The target was the TNase-like domain of Arabidopsis thaliana ribonuclease TUDOR 1: QWLKGRVKAVTSGDCLVITALSHNRAGPPPEKTITFSSLMAPKMARRGGIDEPFAWESKEFLRKLCIGKEVAFKVDYKVEAIAGREFGSVFLGNENLAKLVVKTGWAKVREPGQQNQDKVSPYIKELLQLEELAKQEGYGRWSK

The starting binder was an antibody Fv: VH: QVQLQESGPGLVKPSQTLSLTCSFSGFSISRSLLSYGWIRQPSGKGLEWLAYIEYKGSAYYNPSLKSRLTISKDTSKNQVSLKITSVTAADTAVYFCARVIFEAFNYWGQGTLVTVSS VL: DIQMTQSTSSLSASVGDRVTITCRASQRLTLGLAWYQQKPGKAVKLLIYYVFVLHSGVPSRFSGSGSGTDYTLTISSLQQEDFATYFCQQHGSLPYTFGQGTKLEIK

Modelled complex:
């Protein structure tokens, strides 16, 4: 169930476009867009809007961390209400990228409601602990 | 504001045990995913990591000194301690305590000089 | 053990200069590389961890880069308060090890 790919683009502090490492067909390799499970980075503005505070910094952190690099990833769940958007876990070597993003202060952790307990990162308990530490230390978006 | 202060004997005779204490203020060592460690710097030389202890109590030691080192913590006093047995002149150094976050040392004490001399 | 080597022990520069300090690991690192600043009579200060992540409160003129075995700390426009000794450290595996230091002196 774990797949490998190369990070082609970073669209926000919690969202990657990952391409297949190789393919035998003409045209560009297949792509998959993955949002980190249970994370909420500051939002990049859509057309006509204003970025949330720290949106650029959060996106830039993730880009510097992983752009062009090989990753292992797994889809954890889909959300049909937003066009079947895929949420997943992504590793650079042994480093869980969601954990790195949270502990450096560049995303919040989103806990599921009681009705959606299966739509959660398998790492949620550790992610919550890392978020609290980042808040205490004033890292990233928690800076003053 | 997190502050760390080393306290130690200043002068220790060869073969004795060196005992060091790090006192923390502005932060409780019982309430986080942080670790606490010791680094030393002999005069005119580089830094040498000695040990760290995780908030849950697991201790890790530099293998080059492992049999001589004991790190411990006392959460009621908000202190971390290091003992080095059977000291020699080679143990003369400035000793630093530091807080460890994500395997890096983000806050250090000012250091305390320990001289091993007869 | 991973040996960290800072081949330059001393470097002279003037206020306003762009300064680059290098560090080499004896084995490939992934992300476990940090930089520290040491001044006499003051606590050692963490500047950068995970190769490029600026620690809280560190001025943006400091940056880190590198991969594999070769890493750099860059000060984009040197300030009076930046004259100090700089150490790299690998924090990817135990035992943690430090470079020998590079002293940055006034020209």
């Amino acid at each position: 169930q774990w797949l490998k790919g190369r990070v082609k683009a970073v669209t926000s502090g919690d969202c990657l476009v990952i391409t297949a490492l190789s393919h035998n067909r003409a045209g560009p390799p297949p792509e998959k867009t993955i949002t980190f499970s249970s994370l909420m980075a500051p939002k990049m503005a859509r057309r006509g809007g204003i970025d949330e505070p720290f949106a650029w910094e959060s996106k830039e952190f993730l880009r510097k961390l992983c752009i062009g690099k090989e990753v292992a990833f797994k889809v954890d769940y889909k959300v049909e209400a937003i066009a079947g958007r895929e949420f997943g876990s992504v590793f650079l070597g042994n480093e869980n990228l969601a954990k790195l993003v949270v502990k450096t202060g560049w995303a919040k952790v989103r806990e599921p409601g009681q009705q959606n307990q299966d739509k959660v990162s398998p790492y949620i308990k550790e992610l919550l602990q890392l978020e609290e530490l980042a808040k205490q230390e004033g890292y990233g978006r928690w800076s003053k | 504001q997190v502050q760390l202060q080393e306290s130690g004997p200043g002068l220790v005779k060869p073969s004795q045990t060196l005992s060091l204490t790090c006192s923390f203020s502005g932060f409780s060592i019982s309430r986080s995913l942080l670790s606490y460690g010791w680094i030393r710097q002999p005069s005119g030389k580089g830094l040498e990591w000695l040990a760290y202890i995780e908030y849950k109590g697991s201790a890790y030691y530099n293998p080059s000194l492992k049999s001589r080192l004991t790190i411990s913590k006392d959460t009621s006093k908000n202190q971390v301690s290091l003992k080095i047995t059977s000291v020699t002149a080679a143990d003369t150094a400035v000793y630093f305590c530091a807080r460890v976050i994500f395997e890096a040392f983000n806050y250090w004490g000012q250091g305390t000089l320990v001289t091993v001399s007869s | 053990d991973i040996q960290m080597t800072q081949s330059t022990s001393s470097l002279s520069a003037s206020v306003g200069d762009r300064v680059t300090i290098t560090c080499r690991a004896s084995q490939r690192l992934t992300l476990g590389l940090a930089w520290y600043q040491q001044k006499p009579g003051k606590a050692v200060k963490l500047l950068i961890y995970y190769v490029f992540v600026l620690h809280s409160g560190v001025p943006s003129r400091f940056s880190g880069s590198g991969s594999g075995t070769d890493y750099t700390l860059t000060i984009s426009s040197l300030q009076q308060e930046d004259f100090a000794t700089y150490f790299c450290q690998q924090h990817g595996s135990l035992p943690y090890t430090f470079g020998q230091g590079t002293k940055l002196e006034i020209k």

Numbering is sequential along each chain, and residues without a VH or VL label belong to the target. In the starting model, VL loops covered the target's helical residues Phe61, Lys64 and Leu65. VH Ile101 and VH Phe102 in CDR-H3 rested against Leu133 and Tyr139, while VH Arg99 formed a salt bridge with Glu137. All structures and binding outcomes here were computed, and none was measured. Each design was built on the best so far, called the baseline.

The first design put threonine in place of VH Val100, glutamine in place of VH Ala104 and aspartate in place of VH Asn106. Its predicted hold on the target was probably weaker, and it was set aside. VH 100 made no lasting contact either way, while the glutamine gained a hydrogen bond to Lys103. The aspartate, however, brought a negative charge near Glu137, and repulsion may have outweighed that gain.

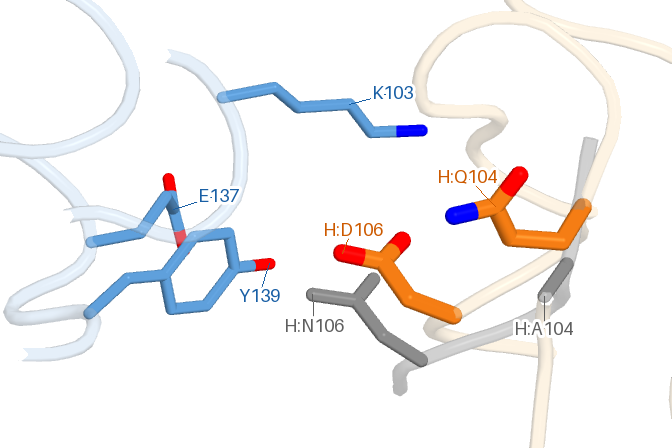
Aspartate in place of VH Asn106 and glutamine in place of VH Ala104, with old side chains gray, new ones orange, and target Lys103, Glu137 and Tyr139 blue. In every panel, a dashed line is a polar contact in that particular model; some don't hold up in repeat predictions, and the text doesn't count them.

A design with asparagine in place of VH Glu103 showed reduced predicted binding and was not kept. Neither side chain engaged the target steadily, but neighboring VH Phe102 gained Thr104, and both it and VH Ile101 left Leu133. VL Leu31 also lost Glu95, so the effect appeared indirect.

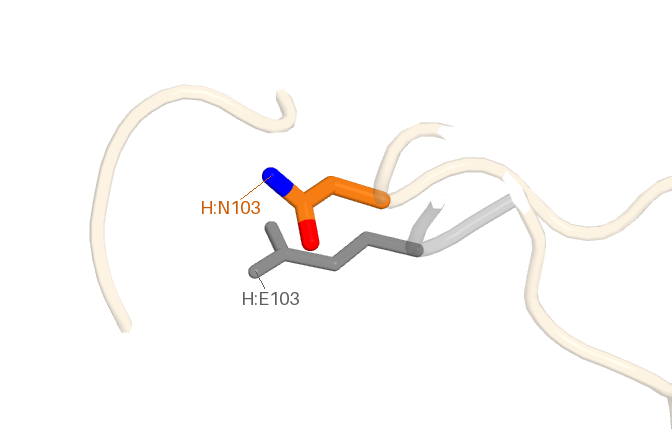
Asparagine in place of VH Glu103, with no target residue near enough to draw.

Next came proline in place of VH Ser32, with isoleucine in place of both VL Leu31 and VL Val53. Predicted affinity probably fell, so the baseline stood. The isoleucines kept their predecessors' partners, and the proline in CDR-H1 lay against Gln129, whereas serine had only grazed Gln136. VH Arg31 gained polar bonds to Gln136 and Glu137, but VH Phe102 lost Leu133. No single replacement could be blamed.

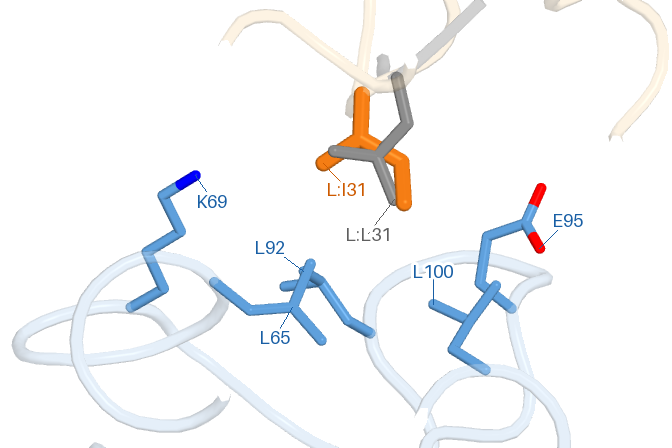
Isoleucine in place of VL Leu31, among target Leu65, Lys69, Leu92, Glu95 and Leu100.

Phenylalanine in place of VL Ser56 left the modelled binder about as sticky as before and was not adopted. The serine in CDR-L2 had touched Tyr139, but the ring found no steady partner. Placing one aromatic residue near another did not ensure stacking.

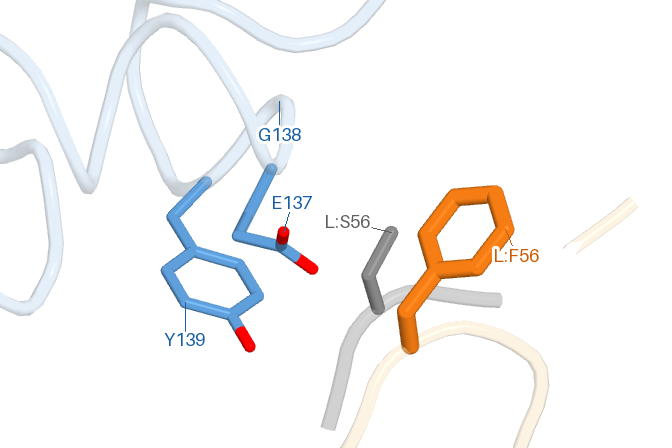
Phenylalanine in place of VL Ser56, near target Glu137, Gly138 and Tyr139.

Carrying threonine in place of VH Arg31 and isoleucine in place of VL Val51, the Fv was predicted to be a stronger binder and became the baseline. Neither original residue had a steady contact, and of the new ones only threonine brushed the target, at Leu133 and Gln136. Elsewhere, VH Leu33 reached Leu130 and VH Asn106 hydrogen-bonded to Glu137. The pair may have helped by letting nearby residues settle.

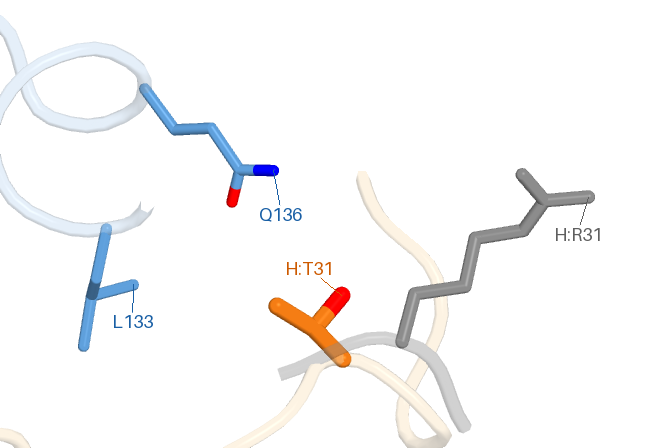
Threonine in place of VH Arg31, beside target Leu133 and Gln136.

With valine in place of VH Leu34, arginine in place of VH Tyr107 and tryptophan in place of VL His55, the interface was predicted to be far less stable, and all three were dropped. Valine still met Leu133, while arginine lost the tyrosine's faint contact with Glu137. Tryptophan lay against Tyr139 without the hydrogen bond histidine had made, and CDR-H3 lost packing at Leu130, Leu133 and Glu137. Any of these losses could have contributed.

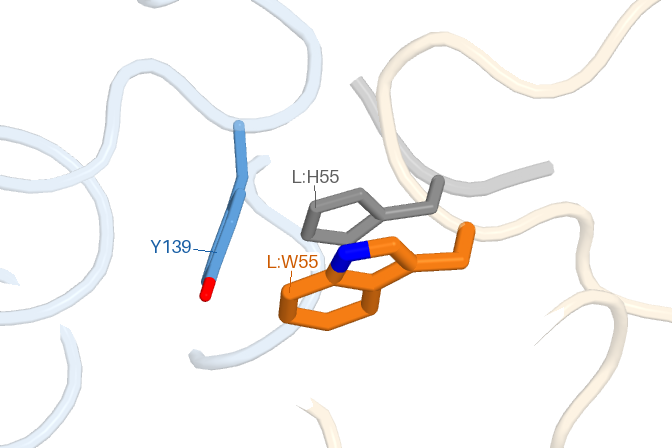
Tryptophan in place of VL His55, against target Tyr139.

Asparagine in place of VH Glu103 was then tried on the updated baseline. The predicted hold was weaker, and glutamate stayed. The asparagine only skimmed Glu95, while VH Ile101 lost Glu137 and VH Phe102 exchanged Leu130 and Leu133 for Thr104. This position again seemed to influence how its loop sat.

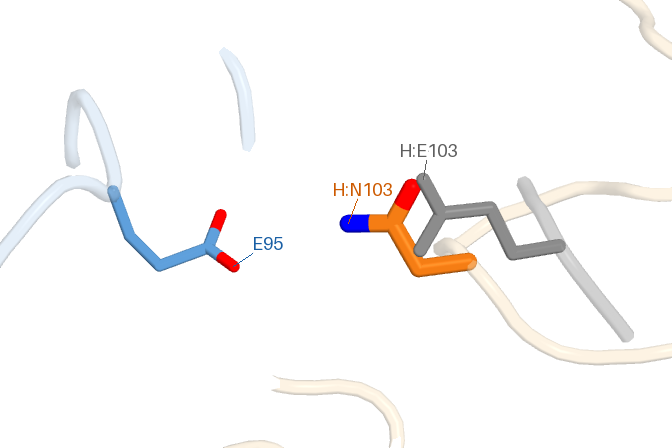
Asparagine in place of VH Glu103, near target Glu95.

The design with valine in place of VL Leu31 showed improved predicted binding and became the baseline. This CDR-L1 residue kept its contacts with Leu65, Glu95 and Leu100 despite being a carbon smaller. VL Thr30 now reached Leu92 and VH Glu103 formed a salt bridge with target Lys103, although VH Asn106 lost its bond to Glu137. The compact hydrophobic side chain may have allowed a closer fit.

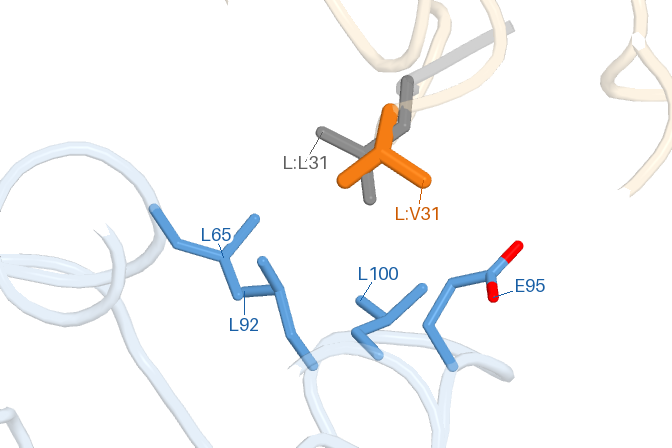
Valine in place of VL Leu31, among target Leu65, Leu92, Glu95 and Leu100.

Compared with that baseline, glycine in place of VH Leu33 and isoleucine in place of VL Thr30 gave essentially no change in predicted affinity, and the design was not retained. Glycine gave up leucine's packing against Gln129 and Leu130, but VH Ser32 and VH Tyr55 formed hydrogen bonds to Gln129. Isoleucine added Gly93 to threonine's contacts with Leu92 and Glu95. Gains and losses may have cancelled.

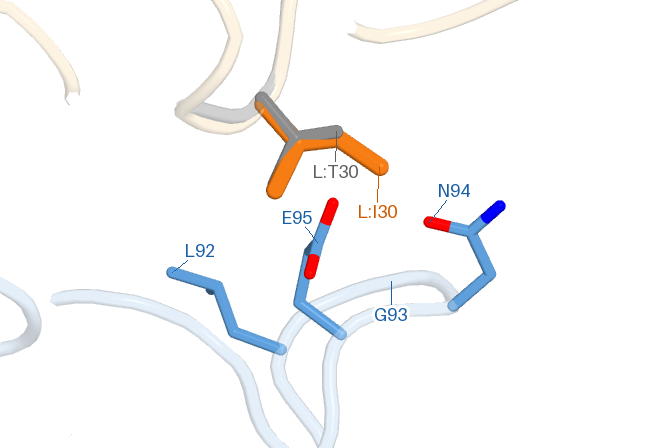
Isoleucine in place of VL Thr30, beside target Leu92, Gly93, Asn94 and Glu95.

Asparagine in place of VH Glu103, isoleucine in place of VL Val31 and tyrosine in place of VL His55 made the modelled binder far less sticky and were discarded. Asparagine traded the Lys103 salt bridge for a hydrogen bond to Glu95, and CDR-H3 lost packing at Leu130, Leu133 and Glu137. Isoleucine met Leu92 instead of Leu100, while tyrosine preserved both packing and hydrogen bonding with Tyr139. Extra bulk at the VL positions may have mattered, but its effect was not isolated.

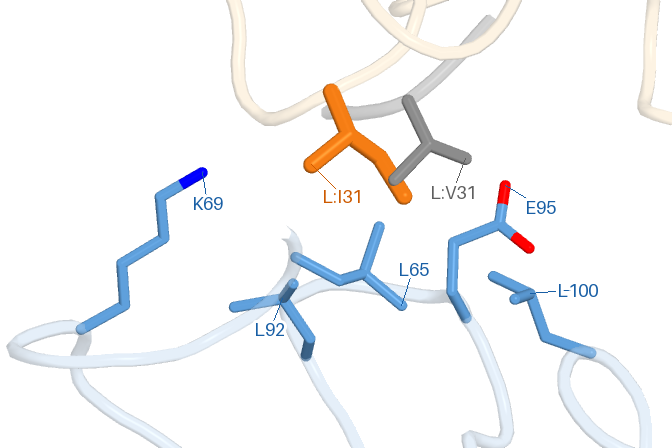
Isoleucine in place of VL Val31, among target Leu65, Lys69, Leu92, Glu95 and Leu100.

Carrying glycine in place of VH Leu33, asparagine in place of VH Glu103 and glycine in place of VL His91, the Fv was predicted to bind more strongly and became the baseline. VH Gly33 shed leucine's packing, asparagine again exchanged Lys103 for Glu95, and VL 91 in CDR-L3 had no steady contact before or after. VH Ile101 gained Lys103, VH Phe102 gained Thr104 and VL Tyr50 gained Phe61.

CDR-H3 lost the same packing as in the preceding design, so those losses alone could not explain either outcome. Perhaps the glycines made room for the shifted loop, allowing an asparagine that had been unfavorable by itself.

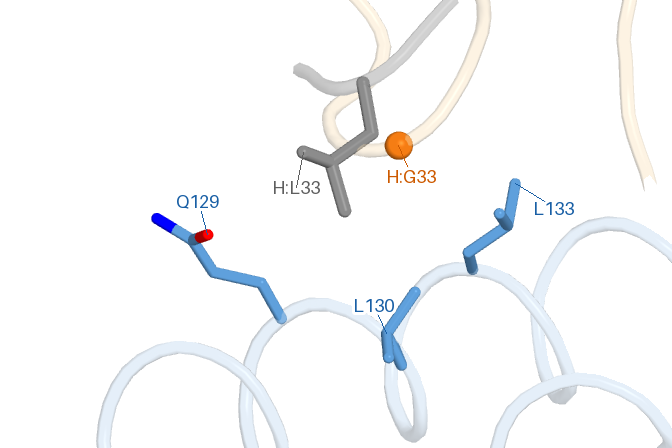
Glycine in place of VH Leu33, near target Gln129, Leu130 and Leu133.

With lysine in place of VH Ser32 and tyrosine in place of VL Gly92, the modelled interface was about as stable as before, and the baseline stood. Lysine lay against Gln129 as serine had, and tyrosine, like glycine, merely grazed Asn94. The larger side chains found no new partners.

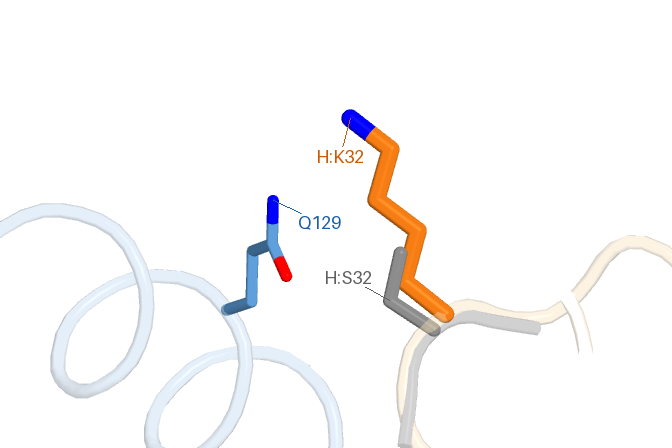
Lysine in place of VH Ser32, against target Gln129.

In the design with glutamate in place of VH Ile101 and phenylalanine in place of VL Val53, the predicted hold was roughly unchanged, and neither was kept. Glutamate hydrogen-bonded to Tyr139 but gave up packing against Lys103 and Leu133, and VH Asn106 lost its own bond to Tyr139. Phenylalanine extended from Phe61 to Lys64 and Leu65, while VL Phe52 lost Phe61 and Leu65. Both replacements seemed largely to take over a neighbor's role.

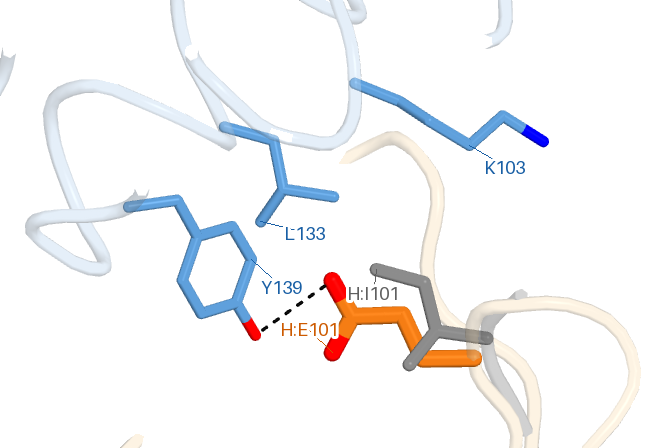
Glutamate in place of VH Ile101, among target Lys103, Leu133 and Tyr139.

The design with valine in place of VH Phe102 and histidine in place of VH Asn103 showed greatly reduced predicted binding and was rejected. Histidine kept the hydrogen bond to Glu95 and added packing there. Valine still touched Lys103 but no longer reached Thr104 or Tyr139. Loss of the broad aromatic ring was the likelier cause, though the replacements were not tested separately.

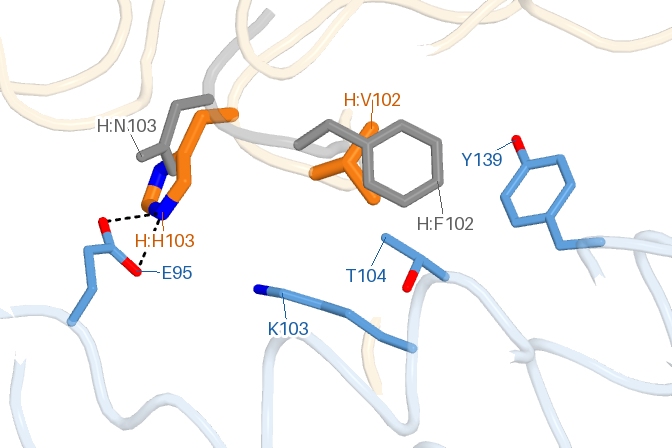
Valine in place of VH Phe102 and histidine in place of VH Asn103, with target Glu95, Lys103, Thr104 and Tyr139.

The best design overall, predicted to bind far better than the start, carried VH Thr31, VH Gly33, VH Asn103, VL Val31, VL Ile51 and VL Gly91: VH: QVQLQESGPGLVKPSQTLSLTCSFSGFSISTSGLSYGWIRQPSGKGLEWLAYIEYKGSAYYNPSLKSRLTISKDTSKNQVSLKITSVTAADTAVYFCARVIFNAFNYWGQGTLVTVSS VL: DIQMTQSTSSLSASVGDRVTITCRASQRLTVGLAWYQQKPGKAVKLLIYYIFVLHSGVPSRFSGSGSGTDYTLTISSLQQEDFATYFCQQGGSLPYTFGQGTKLEIK

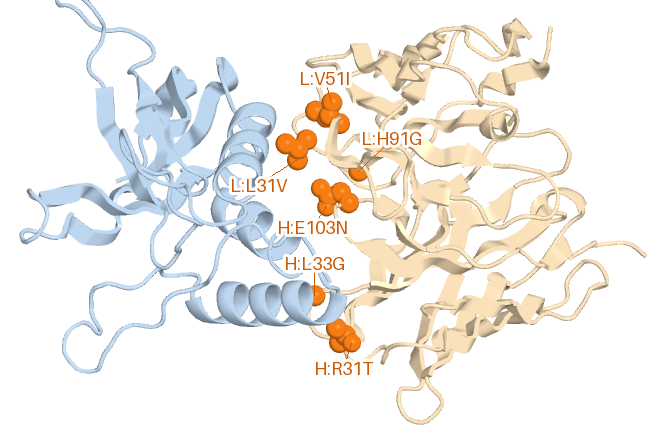
The final complex, with the target pale blue, the binder pale orange and side chains that differ from the start as orange spheres.

Against this target, the predictions favored an aromatic and aliphatic core. VH Ile101 and VH Phe102 covered Lys103 and Tyr139, VH Leu34 met Leu133, and VL Tyr50, VL Phe52 and VL Val53 gathered around Phe61. Compact valine was preferred at VL 31, beside Leu65 and Glu95. Polar partners completed the interface: positively charged VH Arg99 for Glu137, and hydrogen bonds from VH Tyr55 to Gln129, VH Asn103 to Glu95 and VH Asn106 to Tyr139.

The predictions favored VH Asn103 only alongside the glycines at VH 33 and VL 91. On the less certain evidence of combined replacements, they argued against a negative charge at VH 106, a larger ring at VL 55 and removal of the ring at VH 102. Enlarging side chains at the edge of the site brought no predicted gain.